Client: The target is LolD, a lipoprotein-releasing system ATP-binding protein: MSNLIECRNLCKTYRDGLFDVQVLKGISFAMKRGEMISIIGASGSGKSTFLHILGTLDEASSGKIHFLNRDMMKLTSNEQAKIRNQHLGFIYQFHHLLIDFSILENVAMPLLISGMKVSQAKKEAKILLDKIGLNCCANKKPSQLSGGERQRVAIARALVNKPDLVLADEPTGNLDQSTALVIYDLIFELNKESDTAFLLVTHDAELASKMDQQFKMQDGLLIC

The starting nanobody, numbered sequentially, is: EVQLQESGGGLVQAGGSLRLSCAASGSISNYLLGGWYRQAPGKQREVVAVIKDSGLTDYVDSVKGRFTISRDNAKNTVYLQMNSLKPEDTAVYYCNVFWDGPEWSVEWGKGTLVTVSS

Structure prediction before any mutation:
Amino acid sequence: MSNLIECRNLCKTYRDGLFDVQVLKGISFAMKRGEMISIIGASGSGKSTFLHILGTLDEASSGKIHFLNRDMMKLTSNEQAKIRNQHLGFIYQFHHLLIDFSILENVAMPLLISGMKVSQAKKEAKILLDKIGLNCCANKKPSQLSGGERQRVAIARALVNKPDLVLADEPTGNLDQSTALVIYDLIFELNKESDTAFLLVTHDAELASKMDQQFKMQDGLLIC
Amino acid sequence: EVQLQESGGGLVQAGGSLRLSCAASGSISNYLLGGWYRQAPGKQREVVAVIKDSGLTDYVDSVKGRFTISRDNAKNTVYLQMNSLKPEDTAVYYCNVFWDGPEWSVEWGKGTLVTVSS
């Protein structure tokens, strides 16, 4: 089986008081190792919901998901948590760095959770911080960094555990254009170095055009 | 929400022992990682010890062999046993726990002061 992740007829319905809102209306999708794929769509089209369901951060209402040849719908909560920690990386529009931890601790945390010794986790995090140009900031807290710097830290955190797939939800949506270009260049560089697959959701059509494949999400459906 | 409260700090002479407790207001059986951290005057907070959901532990080199982290899920409490205390162990000690979710959730205690006199 050559696909890294595959889903079939993925649907999602939310209960909003007395009303059901169907956000995903039957999505089929597949992705290979090392691919960079974008999904574009308007706010409310379902792209973030789709990304979160693929990442086991939310549950599908129906359909099937296979990741690393495993049926993701059959995993226990503990097994899902291990998959998220060991095999998935997440980049959010609003970095979600742990505000009370240093930059070094933020990047090291996925390694600590996976069971790596403190000294080794810090060492590996420092190497990655150097690669992204922030080794001098290792002891700073997120509040001491610019928005672009915080986003670079979030990217490092997403990649430190060497995941098979990174899921990025509007990774530059809160950044100015020049900073956004720096972030995208970093993502492309890291993809080439690690052969990590990247699935990015965005409303920026020009950025989406630079990926290996691009899809459009409209009204809970993927269209080409 | 789970709240954490540290206790067991105080003044102790060098070579002495203290046991810190971190009581949670709710269950901690589902946490991914628990930890003790310390902040000495004028210094940055540093990790001291961690304990995983599996029970696997690790320590910073300066406390290995002297400090032991443990947990009691029935009492919803994480402990730090500190033996052979040195003046350089003087700090405010904080506990935390992490839970899994859409984002990691972290809760901190308010800290407990440990003073080690020579």

Consultant: Every structure and outcome here is a computed prediction, not a laboratory measurement.

Client: How does G34M/D100E/E103S look for binding?

Consultant: Promising: predicted binding improves, making this the current lead. The binder's Glu100 keeps Asp100's salt bridge to target Arg84. Ser103 still rests against target His96, but hydrogen-bonds to Arg157 instead. Position 34 makes no steady contact either way. No single mutation can take the credit.

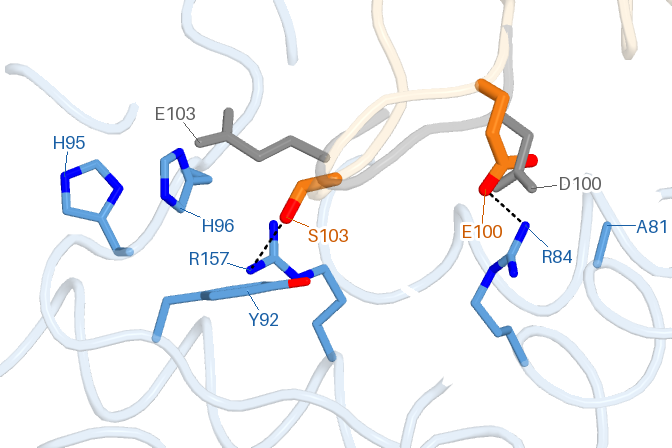
E103S and D100E near target Arg84, His96 and Arg157, with old side chains gray, new ones orange and target residues blue. Each close-up shows one of several predicted models, with close polar atoms joined by dashes; some don't hold up in repeat predictions, and the text doesn't count them.

Client: What does K52R/D53S do to affinity?

Consultant: It raises predicted affinity, and both mutations stay. Lys52 hydrogen-bonds to the target backbone at Ile113, whereas Arg52 bonds at Leu112 and Met116 and lies against Gly115. Arginine's branched tip may help it bridge backbone oxygens. Position 53 has no lasting contact.

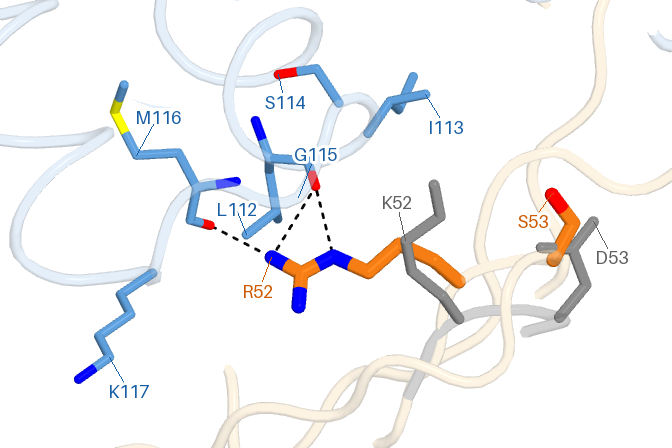
K52R and D53S beside target Leu112 through Lys117.

Client: Is F98W/P102S predicted to be the better binder?

Consultant: No, far worse, with no reliable placement on the target. In the current lead, Phe98 touches target Leu98 and Met109, and Pro102's backbone hydrogen-bonds to target Tyr92. Tryptophan may be too bulky, or losing proline may loosen the loop.

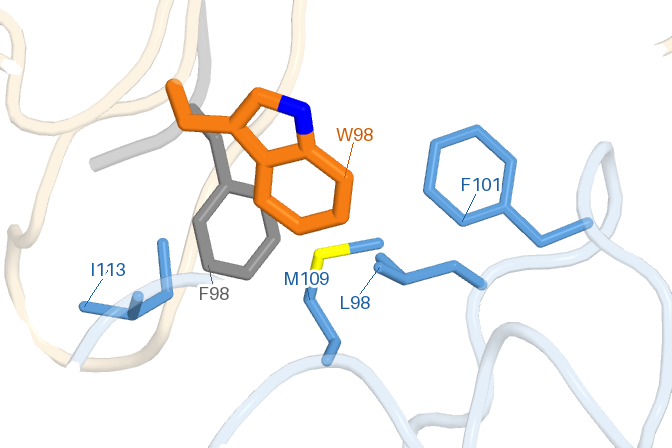
F98W among target Leu98, Phe101, Met109 and Ile113.

Client: Could L56F/G101N boost binding?

Consultant: No, predicted binding falls sharply. Leu56 sits against target Gly115, a contact Phe56 loses. Gly101 grazes target Leu57, while Asn101 finds no steady partner. The larger side chains may fit these loops poorly.

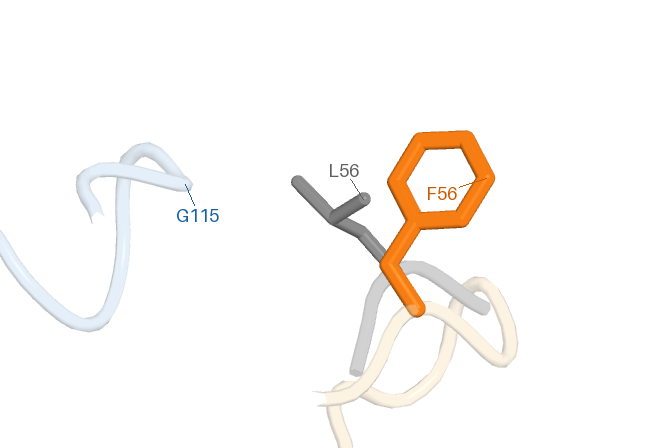
L56F beside target Gly115.

Client: How does P102W/W104V look?

Consultant: Poor; modelled binding deteriorates. In the binder's CDR3 loop, Trp102 keeps the backbone bond to target Tyr92 and adds contact with His52. But Trp104 covers target Met109, Pro110 and Ile113, whereas Val104 only brushes Leu98 and Ile113. Losing that hydrophobic coverage is the likelier cause.

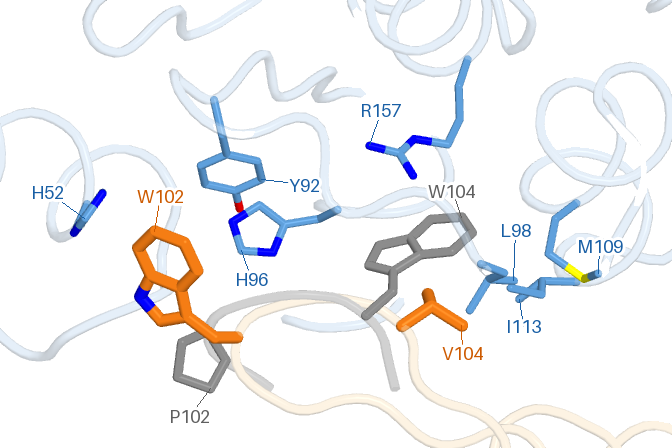
W104V and P102W with target His52, Tyr92, Leu98, Met109 and Ile113.

Client: What does L32F/S103T do to affinity?

Consultant: It lowers predicted affinity greatly. In CDR1, Phe32 loses Leu32's contact with target Ile113. Thr103 keeps target His96 and adds Tyr92, while binder Trp104 gains target Arg157. The Ile113 loss may matter, but these contacts hardly explain so large a drop.

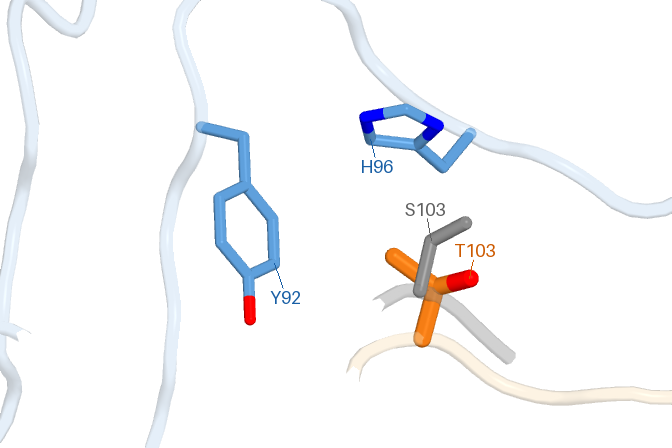
S103T beside target Tyr92 and His96.

Client: Is L56N/F98K/S103Y predicted to bind better?

Consultant: No, much worse, and its position is uncertain. The current lead sets Leu56 against target Gly115, Phe98 against Leu98 and Met109, and Ser103 against His96. Burying lysine's charge in a hydrophobic patch is a plausible culprit, though the other mutations could contribute.

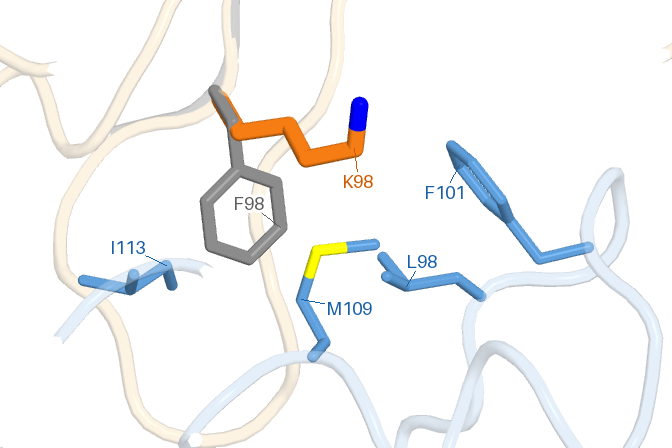
F98K, laid onto the earlier design's pose, near target Leu98, Phe101, Met109 and Ile113.

Client: Could I28L/F98L/G101S strengthen binding?

Consultant: Yes, stronger binding is expected, and this candidate becomes the current lead. Binder Leu98 keeps phenylalanine's contacts with target Leu98 and Met109 and adds Ile113, suggesting that a smaller hydrophobic side chain fits well. Neither Leu28 nor Ser101 touches the target steadily, and the gain comes despite Pro102 losing its bond to target Tyr92.

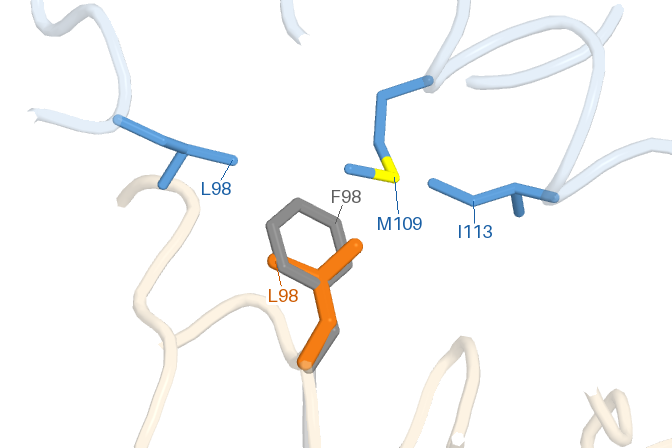
F98L against target Leu98, Met109 and Ile113.

Client: How does L33M/E100D/W104L look for binding?

Consultant: Very poor; predicted binding collapses, leaving no dependable arrangement. In the current lead, Leu33 skims target Met109 and Leu112, Glu100 pairs with Arg84, and Trp104 spans Leu98, Met109, Pro110 and Ile113. Aspartate makes that same salt bridge in the starting binder, so suspicion falls mainly on losing tryptophan's broad ring.

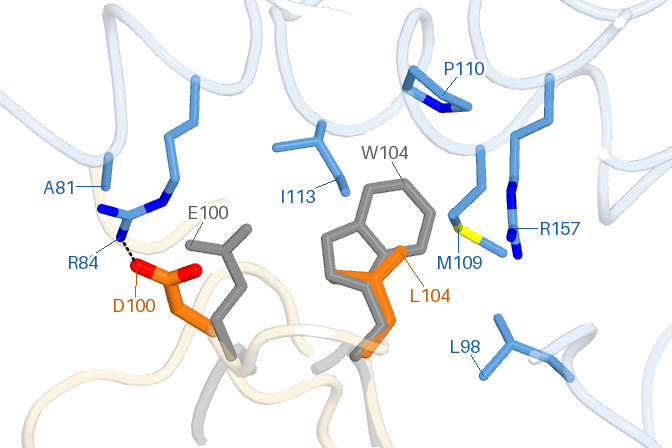
W104L and E100D with target Arg84, Leu98, Met109, Pro110 and Ile113.

Client: What happens to affinity with R52Y/E100S?

Consultant: Computed affinity drops steeply, and no trustworthy complex emerges. The binder gives up both the arginine bonding to the backbone of target Leu112 and Met116 and the glutamate pairing with Arg84. Either loss, or tyrosine's bulk, could be responsible.

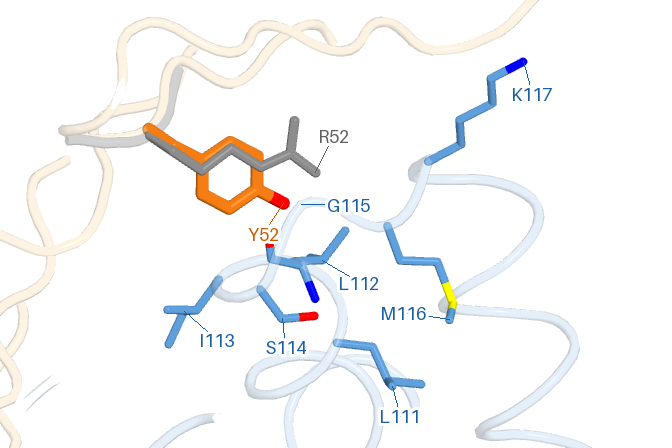
R52Y, laid onto the earlier design's pose, beside target Leu111 through Lys117.

Client: Is L33I/L98V predicted to be the better binder?

Consultant: Yes, predicted better, and both mutations carry forward. Ile33 settles against target Leu112 and Ile113, where Leu33 made only glancing contact. Val98 keeps target Leu98 and Met109 and trades Ile113 for Phe101. Binder Val106 also gains target Leu98. These compact, branched side chains may match the hydrophobic surface more closely.

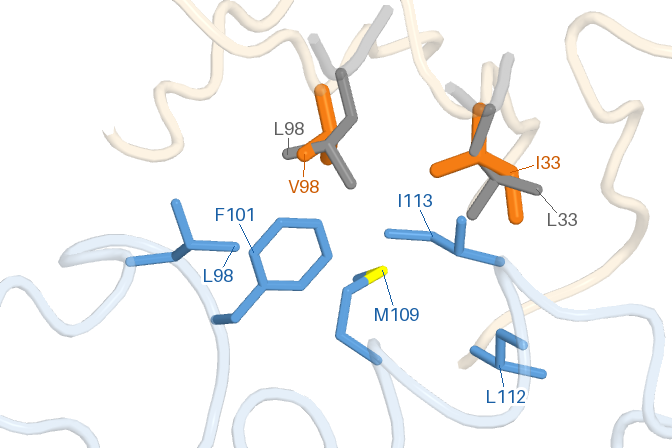
L98V and L33I against target Leu98, Phe101, Met109, Leu112 and Ile113.

Client: Could I33G/R52E/D58L boost binding?

Consultant: No, expected binding is far weaker, with no convincing fit. Glycine removes the side chain touching target Leu112 and Ile113, and glutamate cannot donate arginine's hydrogen bonds. Leucine replaces binder Asp58, which contacts target Lys117 and bonds to Val118's backbone. Any of these could hurt.

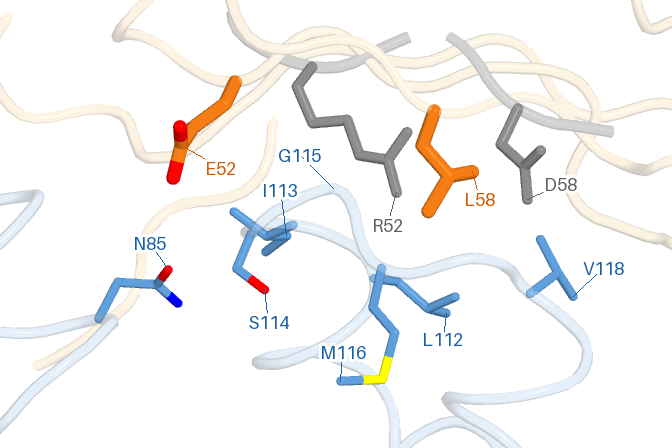
D58L and R52E near target Leu112, Ile113, Met116 and Val118.

Client: How does R52G/D58S/N96H look?

Consultant: Poor; predicted binding deteriorates severely. Gly52 loses arginine's hold on the target's Leu112 to Met116 stretch. Ser58 keeps the bond to target Val118's backbone but no longer nestles against Lys117 and Val118. Binder His96, like asparagine, just grazes target Phe101. Reduced CDR2 contact probably matters, and binder Lys64 now approaches target Lys117, which may repel it.

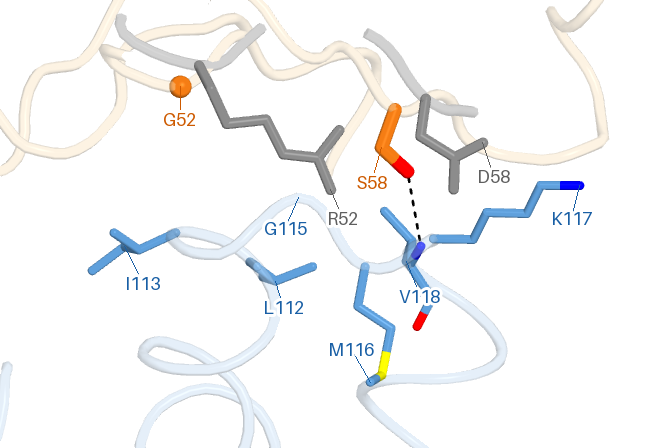
D58S and R52G beside target Leu112, Gly115, Lys117 and Val118.

Client: What does R52V/Y59V do to affinity?

Consultant: It raises predicted affinity, so this becomes the current lead. Val52 gives up arginine's hydrogen bonds but stays against target Ile113 and Gly115, and Val59 loses tyrosine's faint touch on target Val118. Elsewhere, binder Asn30 gains target Asn78, and Tyr31 gains Ala81 and Lys82. That CDR1 contact may outweigh the losses, which include binder Glu100's salt bridge and Leu32's contact with target Ile113.

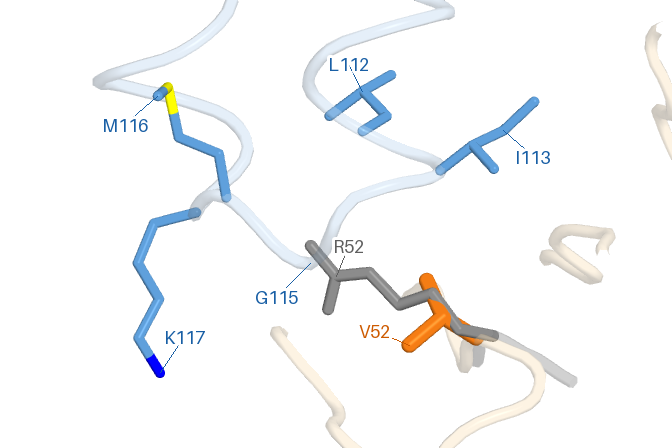
R52V beside target Leu112, Ile113, Gly115 and Met116.

Client: Is S29A/Y31I/V106S predicted to bind better?

Consultant: No, comparably, so the current lead stands. Ile31 loses tyrosine's contacts with target Ala81, Lys82, Asn85 and Ile113. Ser106 only skims target Leu98 and Phe101, where valine sat snugly, and position 29 remains uninvolved. New contacts from binder Leu32, Val60 and Asn96, to target Ile113, Val118 and Phe101 respectively, may compensate.

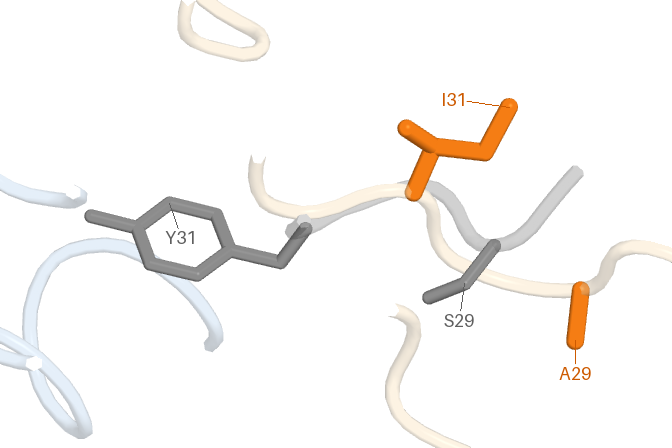
Y31I and S29A, with the old binder laid onto the new pose and no target residue close enough to draw.

Client: Which candidate is best overall?

Consultant: The one that adds R52V/Y59V. It carries I28L/L33I/G34M/K52V/D53S/Y59V/F98V/D100E/G101S/E103S, has a confidently modelled interface, and is predicted to bind far better than the start: EVQLQESGGGLVQAGGSLRLSCAASGSLSNYLIMGWYRQAPGKQREVVAVIVSSGLTDVVDSVKGRFTISRDNAKNTVYLQMNSLKPEDTAVYYCNVVWESPSWSVEWGKGTLVTVSS

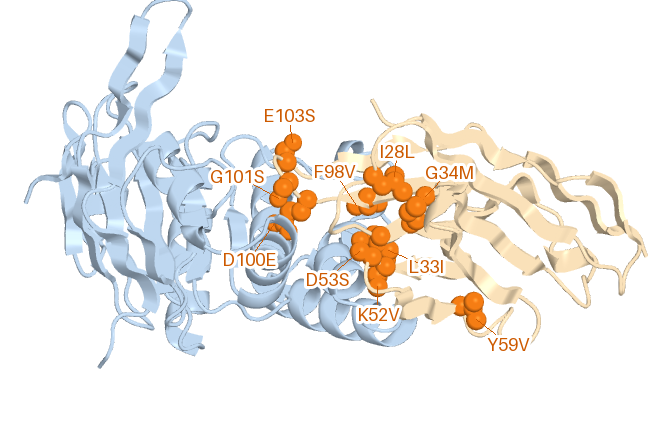
The final complex, with the target pale blue, the binder pale orange and side chains that differ from the start as orange spheres.

Client: What does this target want from a binder?

Consultant: The predictions favor hydrophobic coverage of target Leu98, Phe101, Met109, Pro110, Leu112 and Ile113. The binder supplies a broad ring at Trp104, compact branched side chains at Ile33 and Val98, and framework aromatics at Tyr37 and Trp108. Position 52 seems to need a side chain that fits against target Gly115: arginine and valine both serve, so its hydrogen bonds look optional.

Around that core, they favor polar partners: binder Asp58 with target Lys117 and Val118's backbone, Ser101 with Arg84, and Asn30 with Asn78. Binder Tyr31 and Val106 add contact but appear replaceable.

They disfavor shrinking binder Trp104, extra bulk or charge at 98, glycine at 33, and glycine, glutamate or tyrosine at 52. Candidates replacing Leu32, Leu56 or Asp58 also fare badly. Because every candidate combines mutations, each of these preferences remains an inference.